# Shaping a minibinder for a DUF7831 domain-containing protein

A phenylalanine on a loop is the landmark of this site on the DUF7831 domain-containing protein. The site also takes in a helix bearing both acidic and hydrophobic side chains, some strand residues and other loops. A 73-residue minibinder meets this surface with its first and third helices.

The target sequence, which may be one domain of the protein: MPIIHQFDITRDDLHKNRGVLYVFGDNLTNNGLGGQAKEMRGEPNAVGIPTKKRPSMEEGSFFSDADFDAVVPLMSARFDRLIRHLEKGGIVVIPAAGLGTQRAELAKRAPKINAFLTDQLIRLFDRFPARIS

The starting binder: SLEDKRTQLAFKIYLLPVFSSYYSAGKIPSREEFEAHVAKFPMEGLSESLIKKLMDLAEDLFSQYQEVIRAEQ

Structure prediction before any mutation:
């Protein structure tokens, strides 16, 4: 299956599987090792999807739907990279816990951005089969 | 239909984090626990054919999850 939902992603996995793209929830500063970024940030085969403004848990660090117009092109570009990789026969790994579902509280704080993220995921899964691993 | 596909993905997005919480404890939910989680997903107003697809997806995901846990034992 070209898309894998994986429960326990480690930095060693990224090292051993350089041809695989690993997706994580990211922030606009592209800094910090909280959450999913702990095992993935800094690796050439890690793909960050923006789900927060900053790594902190302060109120200003979260997206709201006021950020929609700024976030859409960034999020779209990251999914375009995933689609191009899958079209070439590559493998994409997505955390089983999801994107924006933990520290980012995306559904609660930015439901319109969350709906856009869901639409991007639908486009991916509609074209490429996925499996749990 | 596109709306049916959106609902199936929303259901998967709902259910995978549930399995992720059990995975952290190295556990497989009982049939009763699993059915309780599935029942929390809103199905009001969905067609019978879509509900069947969601139940089939739930069983497939549960089977895949069990394979993951059992392979790690």
């Amino acid at each position: 299956m070209p898309i894998i939902h994986q429960f326990d992603i480690t930095r060693d996995d990224l090292h051993k599987n350089r041809g695989v793209l690993y997706v994580f929830g990211d922030n606009l500063t592209n800094n910090g090792l909280g959450g999913q970024a702990k095992e993935m940030r800094g690796e050439p085969n890690a793909v960050g999807i923006p789900t927060k403004k900053r790594p902190s848990m302060e109120e200003g660090s979260f997206f709201s739907d006021a950020d929609f117009d700024a976030v859409v092109p960034l999020m779209s570009a990251r999914f375009d990279r995933l689609i191009r990789h899958l079209e070439k026969g590559g493998i994409v790994v997505i955390p089983a816990a999801g994107l924006g579902t933990q520290r980012a509280e995306l559904a609660k704080r930015a439901p319109k951005i969350n709906a856009f993220l869901t639409d991007q995921l639908i486009r991916l899964f509609d074209r490429f089969p996925a499996r749990i691993s | 239909s596109l709306e049916d596909k959106r609902t199936q993905l929303a259901f998967k997005i709902y259910l995978l984090p549930v399995f992720s919480s059990y995975y952290s404890a190295g556990k497989i939910p009982s049939r009763e626990e699993f059915e309780a989680h599935v029942a929390k997903f809103p199905m009001e107003g969905l067609s019978e054919s879509l509900i069947k697809k969601l139940m089939d997806l739930a069983e497939d995901l549960f089977s895949q999850y069990q394979e993951v846990i059992r392979a790690e034992q």

All structures and binding effects described here are computed predictions, not experimental observations. Each mutant is made from the working design, meaning the best one so far, and is compared with it. Replacements are always in the binder.

## Helix 1 along the target's helix and loops

Q: What does R6->P do, early in helix 1?

A: It ranks far worse. The binder's R6 forms a salt bridge with target D119 and lies against target I122, whereas the mutant cannot be placed reliably on the target. Proline removes the charge and a backbone hydrogen-bond donor, so it may disturb the helix as well as the ion pair.

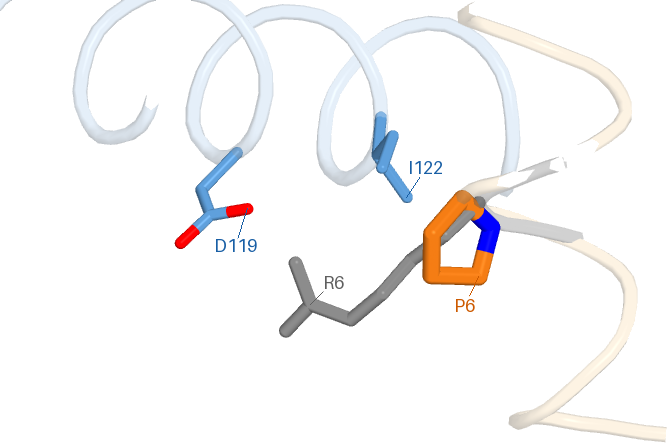
R6->P laid onto the earlier pose, with the old side chain gray, the new one orange and target D119 and I122 blue. In every panel, a dashed line is a polar contact in that particular model; only those that persist from model to model count as bonds in the text.

Q: How do K12->V and S20->D fare, further along helix 1?

A: The pair is computed to be strongly unfavorable, and its binding mode is uncertain. Valine cannot reproduce the hydrogen bond from binder K12 to target H5, and aspartate brings a charge where serine touches the target's nonpolar F7 and A97. Either could be responsible.

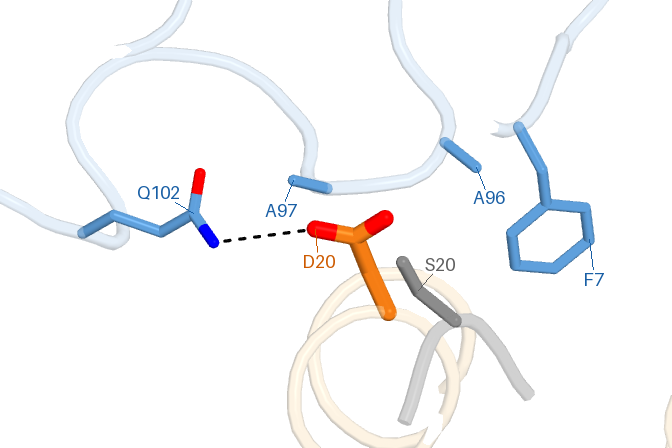
S20->D with target F7, A96, A97 and Q102.

Q: What about L9->Y in helix 1, with P29->L in a loop?

A: This mutant ranks better and becomes the working design. Tyrosine keeps leucine's contacts with target L121, I122 and F125 and also reaches T118. Binder F19 gains target I132 and binder V68 gains target F7, while binder K12 and L61 lose some packing. A larger ring covering more of the target helix is a plausible cause. Position 29 has no lasting target contact, but its contribution cannot be separated.

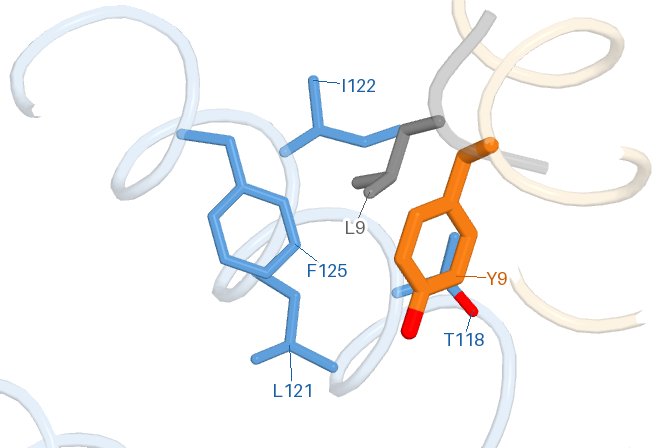
L9->Y with target T118, L121, I122 and F125.

Q: What follows from R6->Y and F19->Y in helix 1?

A: Predicted binding is much weaker. Binder Y6 rests on target I122 but gives up the salt bridge to D119. Binder Y19 stays against target F7 and loses I132. Both the lost charge pairing and the reduced nonpolar contact may matter.

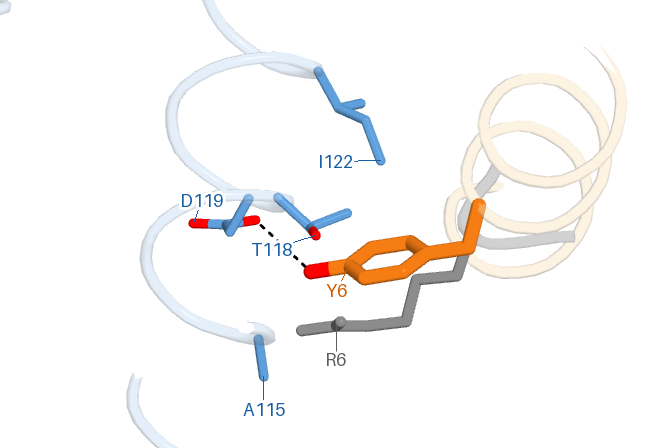
R6->Y with target A115, T118, D119 and I122.

Q: And R6->W, Y9->F and F19->L, all in the same helix?

A: Together they are expected to hurt greatly. Tryptophan spreads across target T118, D119 and I122 without a salt bridge. Binder position 9, lacking its hydroxyl, no longer reaches target T118 or L121, and binder positions 19 and 68 both lose target I132. Added bulk at position 6 apparently cannot offset these losses.

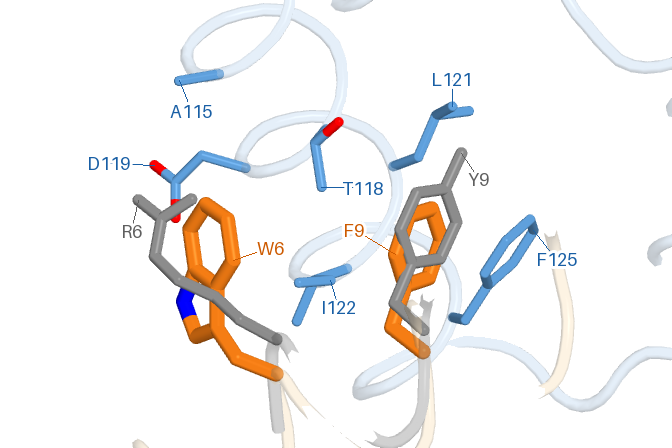
Y9->F and R6->W with target T118, D119, L121, I122 and F125.

Q: What happens with Q8->M and P17->K in helix 1, plus F34->L in helix 2?

A: The combination is computed to be favorable, and all three are carried forward. Proline only grazes target A96 and A97, whereas lysine lies along target T101 and hydrogen-bonds to its backbone. Removing proline may also make helix 1 more regular. Binder M8 and L34 have no persistent target contact, though this mutant cannot rule out an effect through the fold.

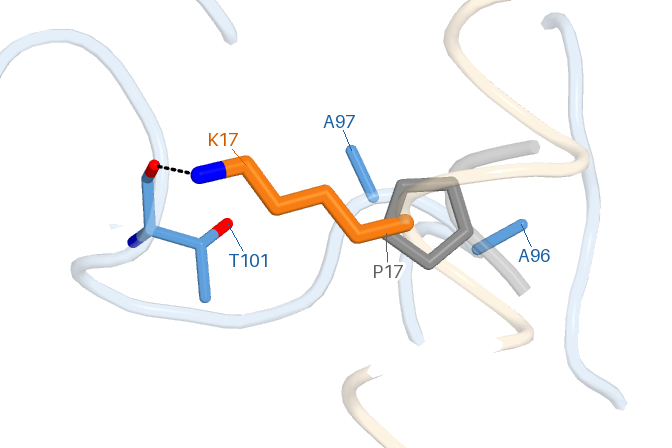
P17->K with target A96, A97 and T101.

## The target's strands and the polar contacts

Q: How does the design respond to K12->M in helix 1 and V68->L in helix 3?

A: It ranks worse. Methionine touches target H5 and F125 but loses the hydrogen bond to H5. Leucine keeps target F7 and S133 but leaves I132, as do binder L16 and F19. The salt bridge from binder E67 to target R131 also goes, suggesting a poorer fit along that strand.

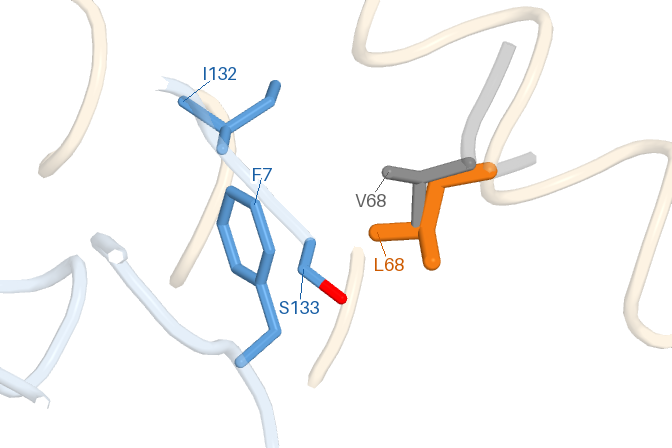
V68->L with target F7, I132 and S133.

Q: What is the effect of K5->R, near the start of helix 1?

A: Predicted binding weakens. Arginine preserves the salt bridge with target D126 but loses lysine's close packing against it, and binder V68 parts from target F7. Since the charge is unchanged, side-chain shape seems to count here too.

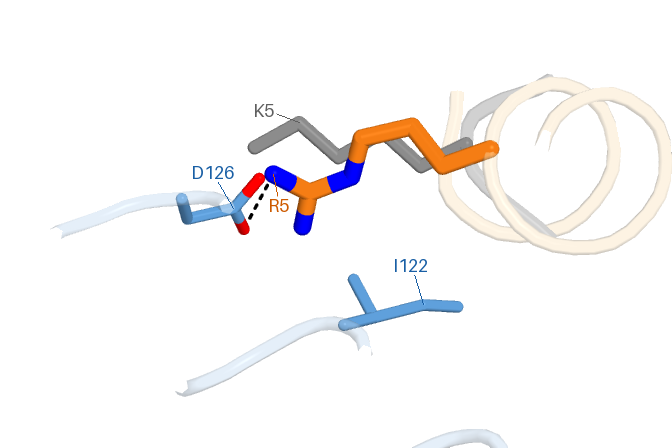
K5->R with target I122 and D126.

Q: What comes of K12->R in helix 1, with Y65->R and E67->Q in helix 3?

A: The set is computed to be highly unfavorable. Binder R12 still hydrogen-bonds to target H5, and binder R65 keeps target F7 while adding a hydrogen bond to the backbone of S133. Neutral glutamine, however, loses the salt bridge to target R131. Binder K17 and S20 also let go of target T101 and A97, respectively, so the cost may be spread across the interface.

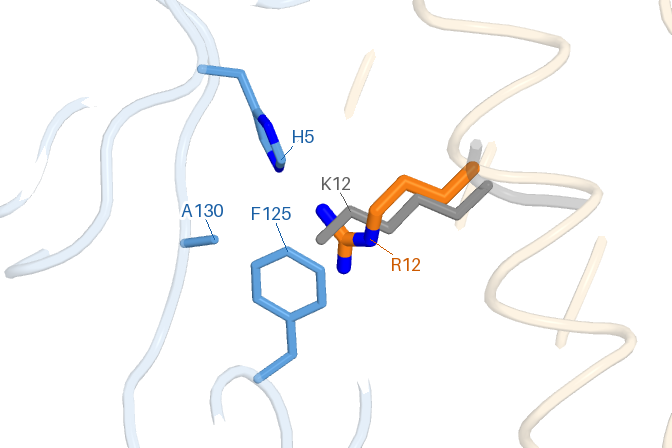
K12->R with target H5, F125 and A130.

Q: Where do K5->Q, F19->R and Y23->F, spanning helix 1, leave the design?

A: It ranks much worse, with no dependable placement on the target. The replacements remove the charge that pairs with target D126, put a charge where phenylalanine meets target F7 and I132, and take the hydroxyl from a ring beside target F7 and D8. Their separate effects are unknown.

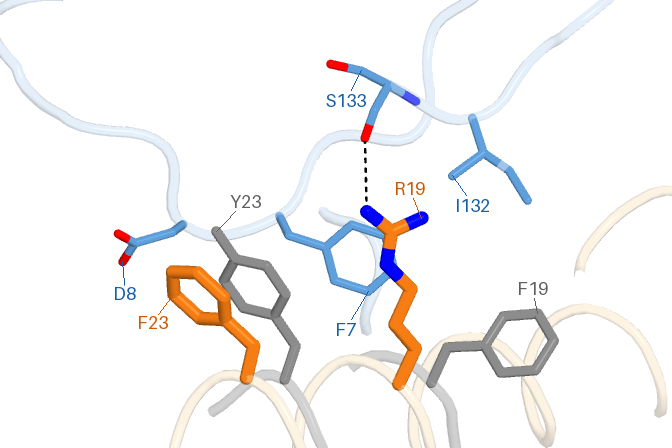
F19->R and Y23->F with target F7, D8, I132 and S133.

Q: What about K12->A in helix 1, with D56->E and E72->L in helix 3?

A: Predicted binding is far weaker. Alanine is too short to reach target H5, and a new contact between binder L61 and target I132 does not compensate. Positions 56 and 72 have no regular target partner before or after. That points toward position 12, although changes within helix 3 could contribute.

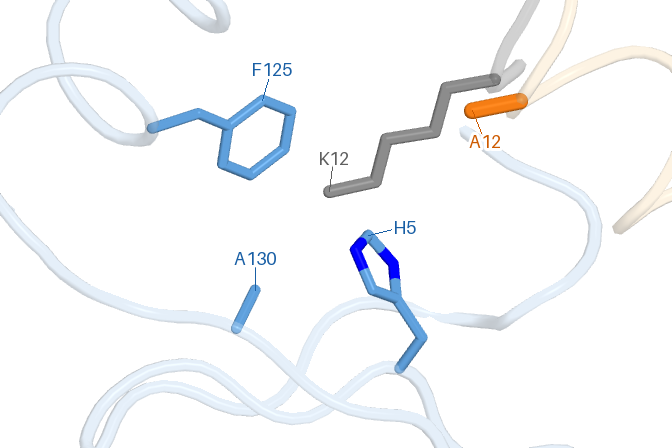
K12->A with target H5, F125 and A130.

## The middle of helix 1 and its flanks

Q: What does I13->E do in the middle of helix 1?

A: It is expected to help, and it joins the working design. Isoleucine only brushes target T101, while glutamate settles against it. A longer, flexible polar side chain may suit this threonine-bearing loop, but no new hydrogen bond or salt bridge to the target explains the gain.

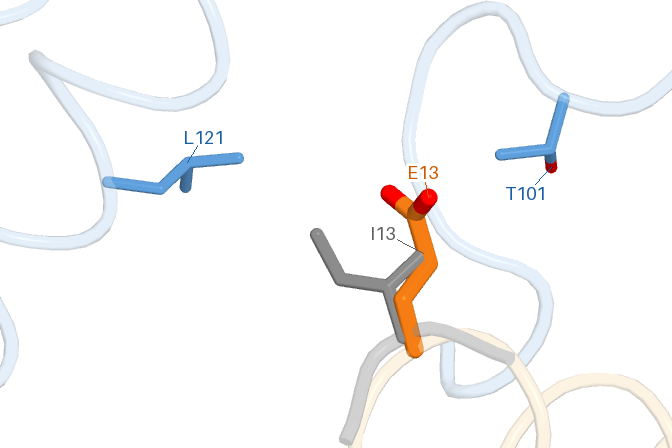
I13->E with target T101 and L121.

Q: How do K5->G, K17->P and S20->W fare in helix 1?

A: They rank far worse, and the binder docks differently. Glycine loses the salt bridge to target D126. Position 17 moves from target T101 to A130, R131 and I132, while tryptophan meets target H5, F7, A96 and I132 and hydrogen-bonds to the A96 backbone. Extensive new contacts need not be an improvement when they come with a displaced binder.

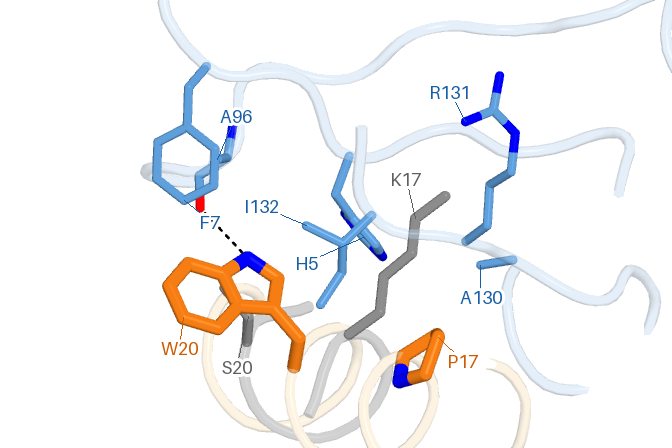
S20->W and K17->P with target H5, F7, A96, A130, R131 and I132, the old binder laid onto the new pose.

Q: What results from K12->P in helix 1 and Q64->L in helix 3?

A: The pair is computed to be unfavorable, again with a changed pose. Neither new residue keeps hold of the target, so the hydrogen bonds to target H5 and the backbone of I132 are gone. Neither side chain can form such bonds, and proline may also bend the helix.

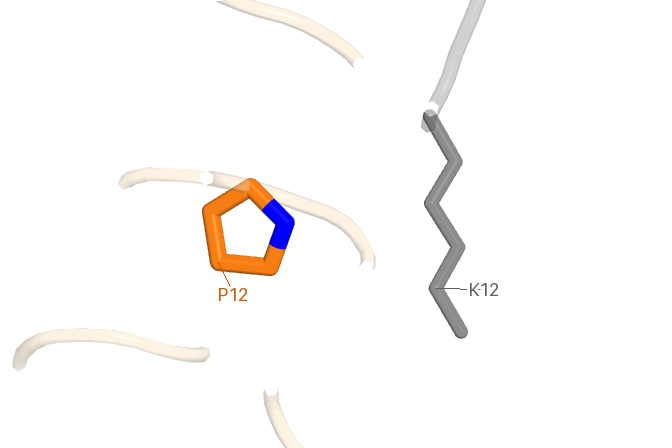
K12->P, with the old binder laid onto the new pose and no target residue near enough to draw.

Q: And K12->F alone?

A: This is expected to hurt. The ring touches target H5 without hydrogen-bonding to it. Other contacts shift: binder S20 gains a hydrogen bond to the backbone of target A97, while binder F19 loses target I132 and binder Q64 loses target R131. Packing alone appears to be a poor substitute for lysine here.

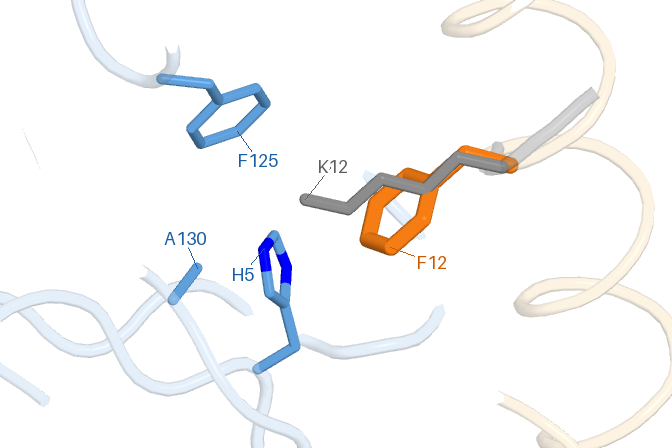
K12->F with target H5, F125 and A130.

Q: What do L16->F and F19->Y do, a turn apart on helix 1?

A: The mutant ranks worse. Binder F16 adds target A96 to its contacts with H5 and I132, but binder Y19 again loses target I132. Binder K17 also loses its hydrogen bond to target T101. The larger side chains may nudge the helix out of place.

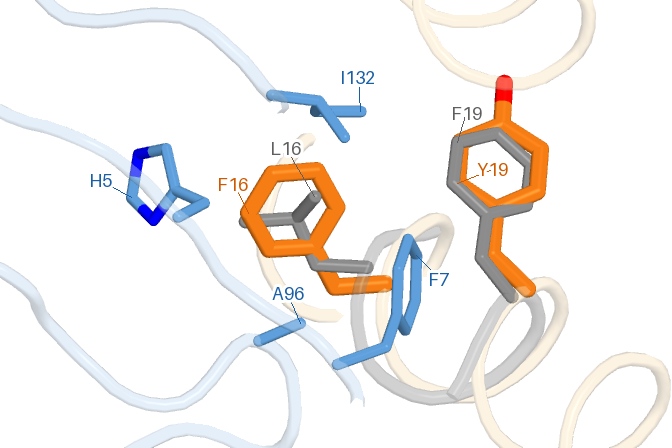
L16->F and F19->Y with target H5, F7, A96 and I132.

Q: What happens when K17->P alone restores the starting residue?

A: Predicted binding is weaker. Proline touches target A97, but the hydrogen bond and packing with target T101 disappear, and binder E13 loses that threonine too. This isolates position 17 and supports a benefit from lysine, at least alongside E13.

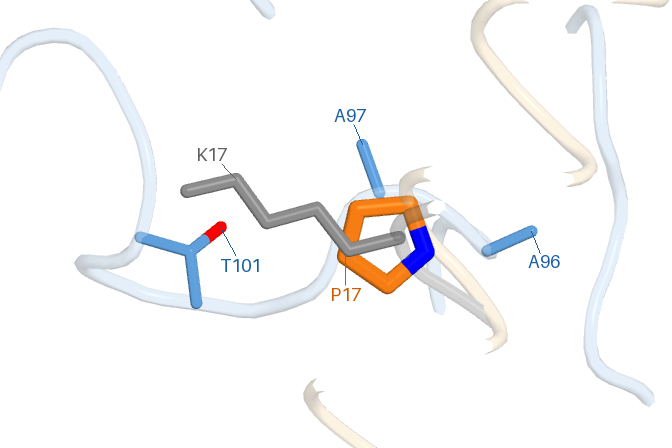
K17->P with target A96, A97 and T101.

Q: How do R6->Y and F19->I in helix 1 compare with the working design?

A: They are computed to be unfavorable. Tyrosine lies against target T118 and I122 and trades the salt bridge with D119 for a hydrogen bond. Isoleucine keeps target F7 but misses I132, as leucine and tyrosine do. Either change could account for the result.

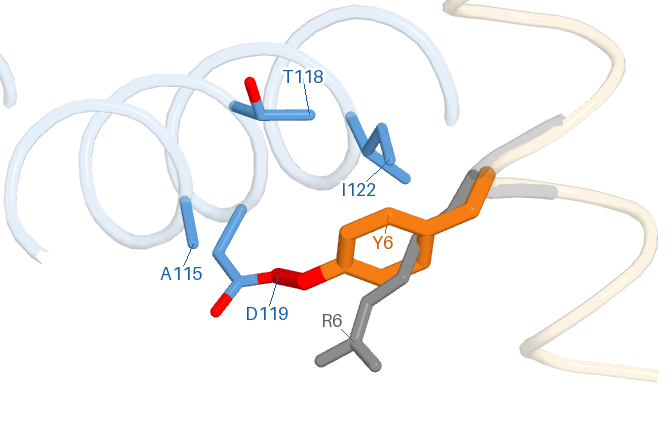
R6->Y with target A115, T118, D119 and I122.

## The whole interface

The best design carries Q8->M, L9->Y, I13->E, P17->K, P29->L and F34->L. It ranks far better than the start, and its interface is predicted with confidence.

Its sequence: SLEDKRTMYAFKEYLLKVFSSYYSAGKILSREELEAHVAKFPMEGLSESLIKKLMDLAEDLFSQYQEVIRAEQ

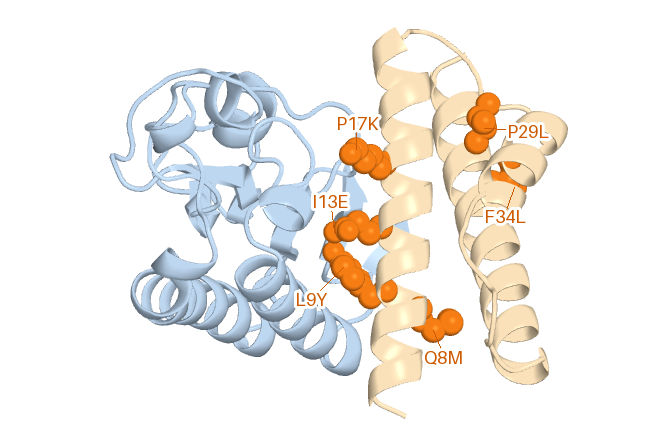
The final complex, with the target pale blue, the binder pale orange and the side chains that differ from the start as orange spheres.

Against the target's helix, the predictions favor positive charges beside a broad aromatic ring: binder K5 and R6 pair with target D126 and D119, while binder Y9 covers the neighboring hydrophobic patch. In the middle of helix 1, they favor lysine at 12 to hydrogen-bond with target H5, and glutamate at 13 and lysine at 17 to engage target T101.

Around target F7 and I132, the favored design uses nonpolar and aromatic side chains, namely binder L16, F19, Y23, Y65 and V68. It keeps a small serine at 20, a glutamine at 64 for the strand's backbone, and a glutamate at 67. Support for these choices is less direct, since they are changed only in combinations.

The predictions argue against proline at binder positions 6, 12 and 17, arginine at 5 and nonpolar residues at 12. More tentatively, they disfavor bulk or charge at 20, and giving up a salt bridge or hydrogen bond in exchange for extra packing.